Client: My target is an anti-sigma factor antagonist from Ichthyocystis, possibly just one domain of it, and I have a 71-residue minibinder.

Target sequence: MGWTEGIEDGAYVVHLSDRLDGASASDFERVVTLVADGNHTKVILDMSDLMYISSAGLRVILLLGKKVRSMKGVLVLAALSNMVHEIFDVSGFLSLFPIANNLEEAKKICSDDGE

Starting binder: MEDKRDLLEIYRAAKPNWIRVLKKAYNGEPLDESELRLVEVFLRGYPFEPVNDPEVRRAYLKMIIEELEAQ

In silico complex, binder last:
Amino acid sequence: MGWTEGIEDGAYVVHLSDRLDGASASDFERVVTLVADGNHTKVILDMSDLMYISSAGLRVILLLGKKVRSMKGVLVLAALSNMVHEIFDVSGFLSLFPIANNLEEAKKICSDDGE
Amino acid sequence: MEDKRDLLEIYRAAKPNWIRVLKKAYNGEPLDESELRLVEVFLRGYPFEPVNDPEVRRAYLKMIIEELEAQ
Repeated sequence: MGWTEGIEDGAYVVHLSDRLDGASASDFERVVTLVADGNHTKVILDMSDLMYISSAGLRVILLLGKKVRSMKGVLVLAALSNMVHEIFDVSGFLSLFPIANNLEEAKKICSDDGE
Repeated sequence: MEDKRDLLEIYRAAKPNWIRVLKKAYNGEPLDESELRLVEVFLRGYPFEPVNDPEVRRAYLKMIIEELEAQ
């Protein structure tokens, strides 16, 4: 289980896989530091390989969102599976972030800031 | 229009309702449809199966409740 990250078309893209729960959520919290240290204001979470998020995972995603907003940036969630989408829906957090159907759509959302 | 609410405070404000519903399930209280959706979503994260054994189901509910309360 894990995550990878890199710059793609000017956005900081984080590829999530397997499950974001317990220990993996604690490890994923390091992404908040990476975003801050790199001054990444266009951040995409690619969830195409993500099967589940626990409450601990949700907390970290909101924490990341808070950091990105403090930097006047945008956090886009991309390619949610039906299960992950339902988790955000029943948790009440679906409206807090732009949602894209795939990574390319997420990149378009990030480029829409008028530059 | 910009949502200026602190995202972490939004998370903290949501937890009491999650805990209330999970405790209802733990205690065997009746759940409405939206409460059942929430419980099922939380349980599908724990390993591994929708559980048929009531004692195992209650143990997972307890673990989830404790995790939420510890945050």

Where does the binder sit?

Consultant: Across two helical stretches of the target, S55 to R69 and M83 to S91, and nearby loops carrying Y52, F93, L96 and F97. The site mixes hydrophobic side chains with charged ones such as K66, E86 and D89. All structures and binding outcomes here are computed, not measured. Each round compares a mutation with the incumbent, the best design so far.

Client: Binder Y11, in helix 1, packs against target L58, R59, L62 and F93 and hydrogen bonds to the backbone of S55. Does Y11E show enhanced affinity over the starting design?

Consultant: No, predicted affinity is greatly diminished, and no reliable binding pose emerges. Glutamate probably cannot replace the ring's packing, and it brings a charge among hydrophobic residues.

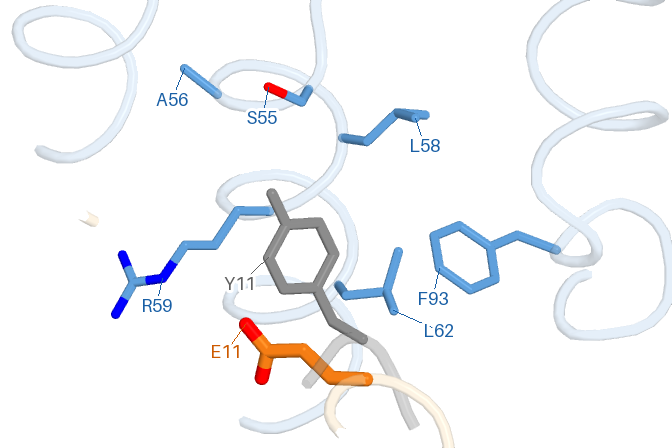
Y11E laid onto the incumbent's pose near target S55, L58, R59, L62 and F93, with the old side chain gray, the new one orange and target residues blue. Only one of the repeated predictions is pictured each time, with dashes for its possible hydrogen bonds; the text goes by what most predictions agree on, which may be fewer bonds.

Client: Binder A14, a turn further along, rests against target F93. How is binding affected by A14F?

Consultant: Very negatively, in the prediction, with no trustworthy placement of the binder. A second ring may be hard to accommodate where a methyl group already reaches F93.

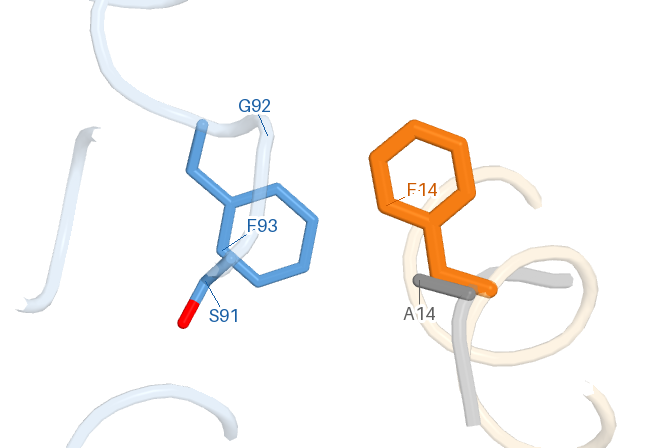
A14F beside target S91, G92 and F93.

Client: Binder D6, in the loop before helix 1, packs against target K66 and forms a salt bridge with it. In short, what is the expected effect of D6N?

Consultant: It is expected to diminish binding sharply, leaving the pose uncertain. Asparagine keeps the shape but drops the charge, so losing the salt bridge may contribute.

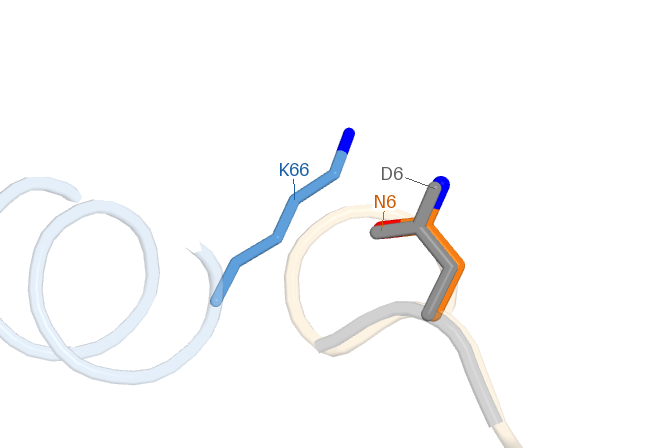
D6N next to target K66.

Client: Binder L7 lies against target L62, G65, K66, R69, L96 and F97. Suppose I introduce L7Q. What happens to binding?

Consultant: Predicted binding decreases steeply, and the complex has no dependable arrangement. Leucine fills a largely greasy patch, where a polar amide would probably shed water without finding good hydrogen-bond partners.

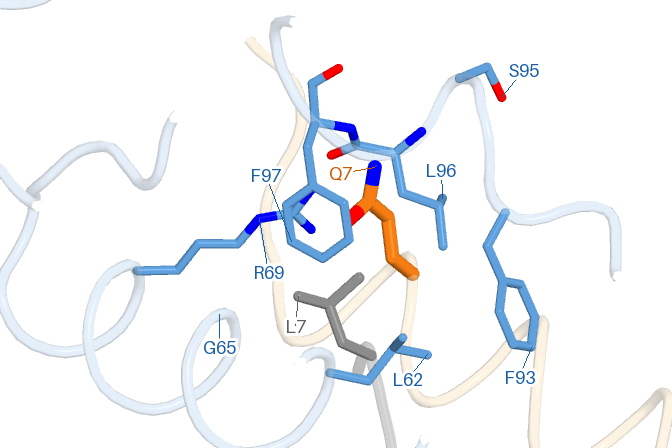
L7Q laid onto the incumbent's pose among target L62, G65, R69, L96 and F97.

Client: Back to binder D6 and its salt bridge with target K66. Does D6E compromise recognition?

Consultant: Yes, predicted recognition is severely compromised, with no convincing pose. Glutamate keeps the charge, so charge alone is not enough. Its extra methylene may misplace the carboxylate or disturb the start of helix 1.

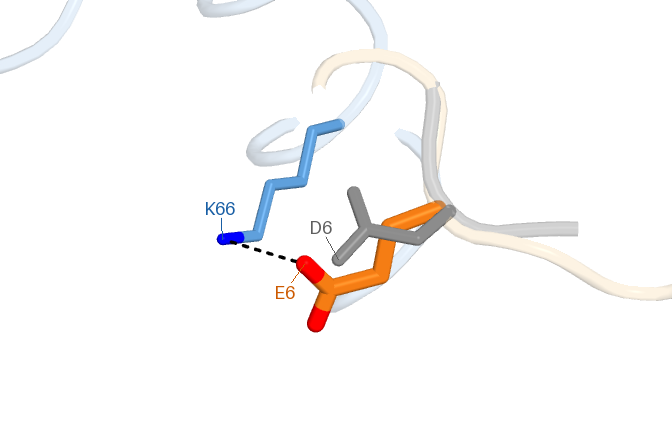
D6E next to target K66.

Client: Binder G45, in helix 2, makes a backbone hydrogen bond to target R19. Is G45W likely to hurt the interaction?

Consultant: Yes, it likely hurts it badly, and the binder finds no credible position. My inference is that so large a side chain has no room against the target's Y52 to S54 loop.

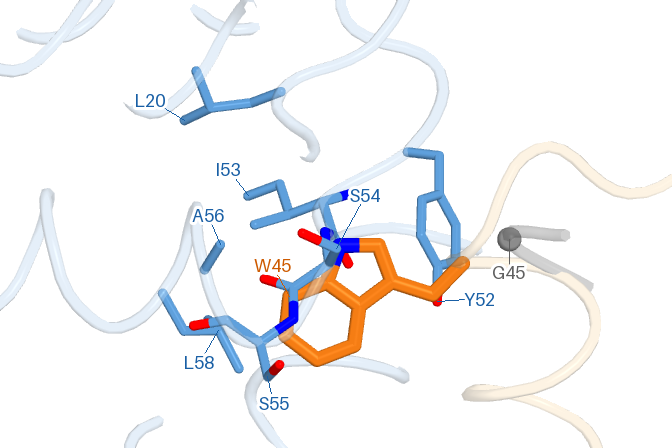
G45W laid onto the incumbent's pose near target Y52, I53, S54 and S55.

Client: Binder V41 packs against target E86, I87 and V90, and its backbone hydrogen bonds to Y52. Does V41S show enhanced affinity?

Consultant: No, modelled affinity is diminished. Serine only grazes those four residues. Being smaller and polar, it probably leaves the hydrophobic surface of I87 and V90 poorly covered.

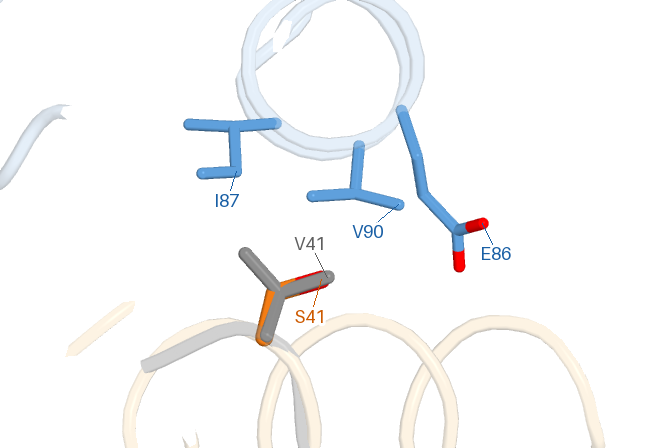
V41S facing target E86, I87 and V90.

Client: How is binding affected by D6Q, again replacing the binder's salt bridge partner for target K66?

Consultant: Negatively, by a wide predicted margin, and without a settled pose. Glutamine changes both length and charge, and each change has already fared poorly alone.

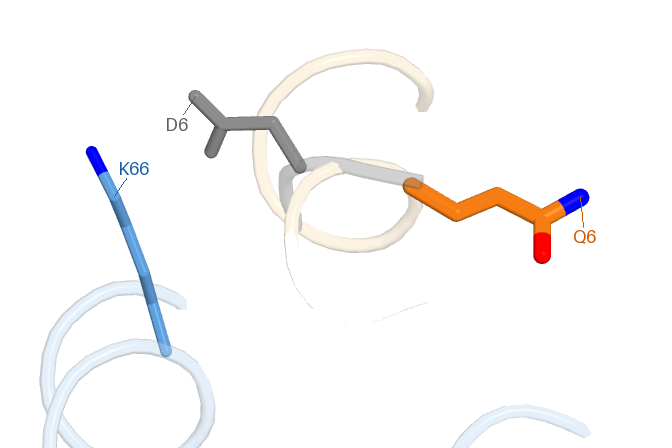
D6Q next to target K66.

Client: Binder E67, in helix 3, only brushes target G22, S54, S55 and A56. What is the expected effect of E67T?

Consultant: It is expected to diminish binding. Threonine keeps no consistent contact with the target, and neighbouring binder L68 loses its packing on S55. A short, beta-branched residue may suit this helix less well and lack the reach of glutamate.

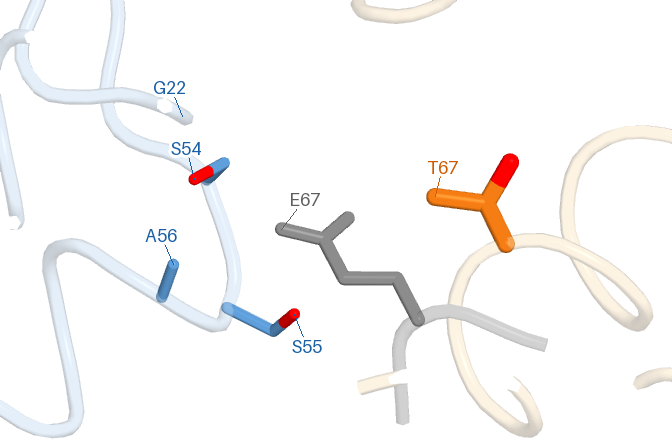
E67T near target G22, S54, S55 and A56.

Client: Suppose I introduce D6T, putting a small hydroxyl residue where the binder's aspartate pairs with target K66. What happens?

Consultant: Computed binding decreases heavily, and the pose is again unresolved. With all four replacements failing, aspartate's combination of short reach and negative charge seems to matter, though no contacts are available to confirm why.

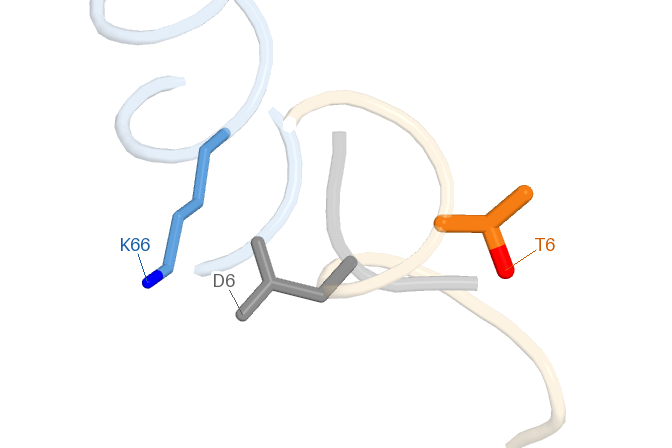
D6T next to target K66.

Client: Does E67I compromise recognition, given the binder glutamate's light touch on target G22 and S54 to A56?

Consultant: Yes, predicted recognition is seriously compromised, and no reliable complex forms. Like threonine, isoleucine is beta-branched and uncharged, and it offers the target's serines no side-chain hydrogen bond. Such faint original contacts do not explain the size of the loss, however.

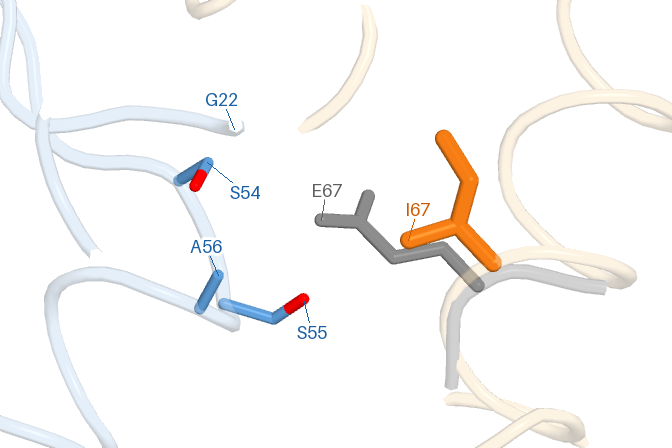
E67I laid onto the incumbent's pose near target G22, S54, S55 and A56.

Client: Binder L8 is only just in reach of target R59, L63 and K66. Is L8M likely to hurt the interaction?

Consultant: No, it is predicted to help, and L8M becomes the incumbent. Methionine packs against target L62, L63 and K66, while binder F42 gains packing on target V90. The longer, flexible chain probably reaches a surface that branched leucine cannot.

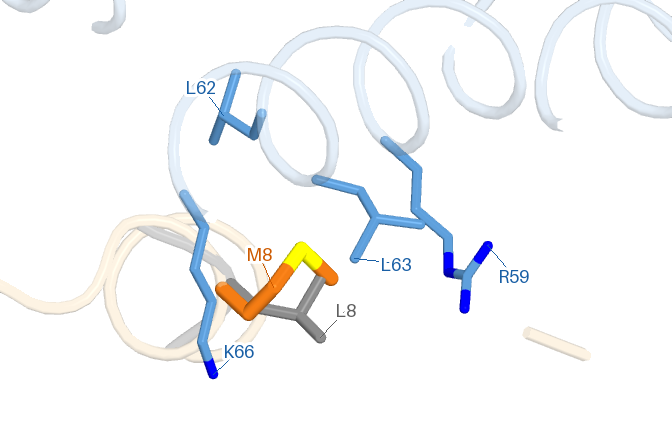
L8M against target R59, L62, L63 and K66.

Client: In that incumbent, binder F42 packs against target V90. Does adding F42W enhance affinity?

Consultant: Yes, predicted affinity is enhanced, so the incumbent is now L8M/F42W. Tryptophan packs against target S55 and hydrogen bonds to S91. Elsewhere, binder L38 picks up target V90, and binder E67 hydrogen bonds to target S54 and S55. The larger ring plausibly spans the space between the two target helices better, and it adds an NH donor.

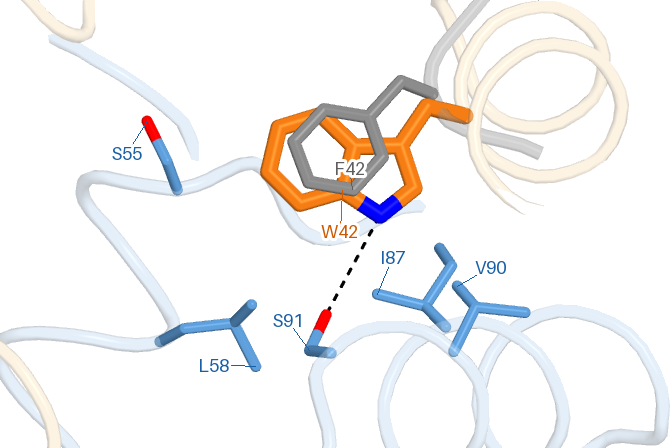
F42W among target S55, L58, I87, V90 and S91.

Client: Binder G45 now makes only glancing contact with target Y52 and M83. How is binding affected by G45N?

Consultant: Negatively, according to the prediction. Asparagine packs against Y52 and M83 and hydrogen bonds to the backbone of target I53. Binder M8 gains target R59 and binder W42 gains I87, but W42 loses its bond to S91 and L38 loses V90. The contacts alone do not explain the decline; the amide may be a little bulky here.

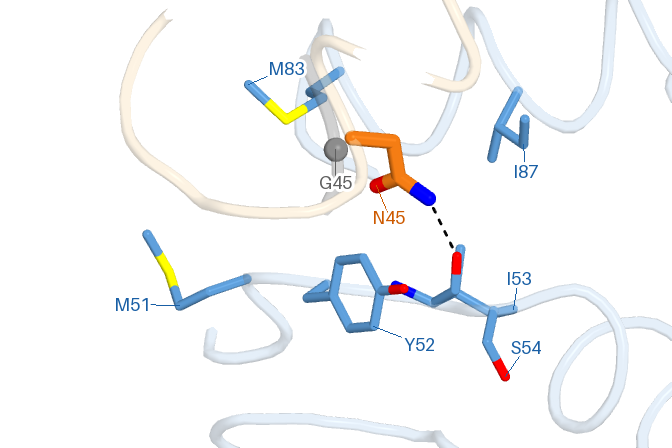
G45N near target Y52, I53, M83 and I87.

Client: Binder A14 still rests on target F93. What is the expected effect of A14F on L8M/F42W?

Consultant: It is expected to diminish binding, though this time there is a pose to read. Phenylalanine packs against target S91, G92 and F93, but binder Y11 loses both its hydrogen bond to the S55 backbone and its packing on L58. The ring probably props helix 1 away, trading valuable contacts for peripheral ones.

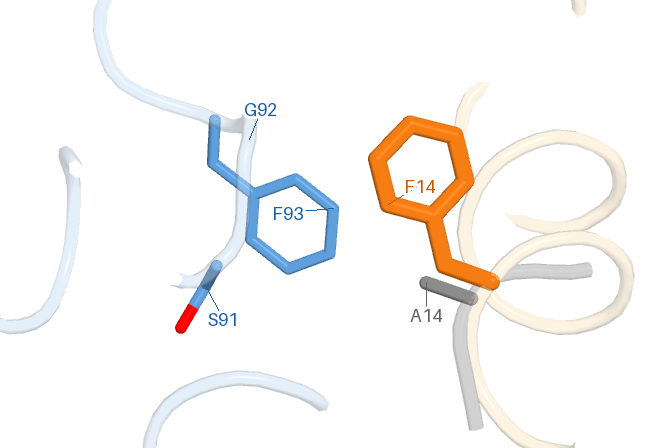
A14F beside target S91, G92 and F93 in the L8M/F42W design.

Client: Suppose I introduce G45S, where the binder's glycine skims target Y52 and M83. What happens to binding?

Consultant: Predicted binding increases, and the mutation is kept. Serine packs against target I53 and I87 and hydrogen bonds to the I53 backbone through both its side chain and its own backbone. Binder M8 gains target R59, and binder W42 gains L58 and I87. The L38 contact with V90 and the W42 bond to S91 disappear, as with asparagine, so those losses cannot separate the two outcomes. Serine likely fits a tight space that asparagine strains and tryptophan overfills.

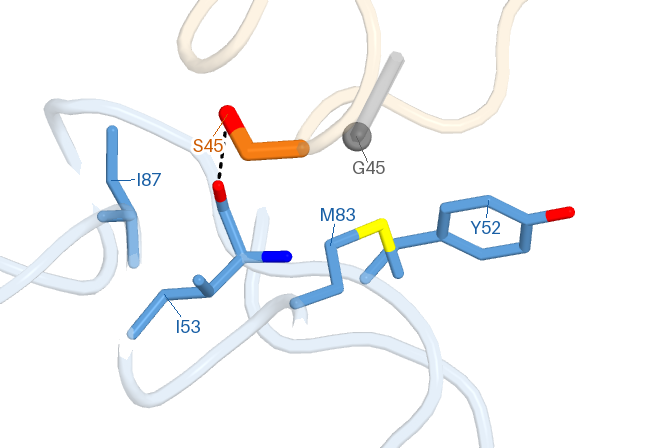
G45S near target Y52, I53, M83 and I87.

Client: Which design is best overall?

Consultant: L8M/F42W/G45S. It is predicted to bind far better than the starting design, with a confidently modelled interface.

Final binder: MEDKRDLMEIYRAAKPNWIRVLKKAYNGEPLDESELRLVEVWLRSYPFEPVNDPEVRRAYLKMIIEELEAQ

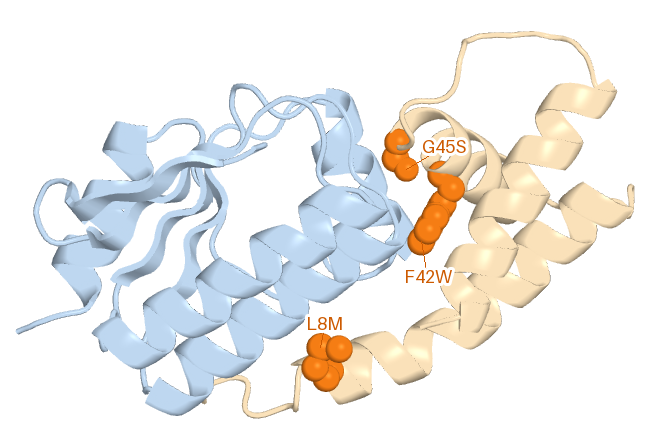
The whole final complex, with the target pale blue, the binder pale orange and the side chains that differ from the start as orange spheres.

Client: So what does this target want from a binder?

Consultant: The predictions favor a hydrophobic face on binder helix 1: L7 against target L62, L96 and F97, flexible M8 reaching L63, aromatic Y11 over L58 and F93, and small A14 beside F93. Just before that helix, they favor aspartate specifically at position 6, paired with target K66.

On helix 2, they favor hydrophobic V41 against target I87 and V90, a large aromatic at 42 reaching L58 and I87, and a small hydrogen-bonding residue at 45 for the I53 backbone. On helix 3, they favor keeping E67, which ends up hydrogen bonding to target S55. Binder R37 and R44 also form salt bridges with target E86, and binder I10, W18, Y46 and P47 add packing, but these positions are untested.

The predictions argue against polar replacements at binder positions 7, 11 and 41, bulk at 14 or 45, beta-branched residues at 67, and even conservative changes at 6. Extra contacts do not guarantee a gain, especially when a new side chain disturbs those its neighbours already make.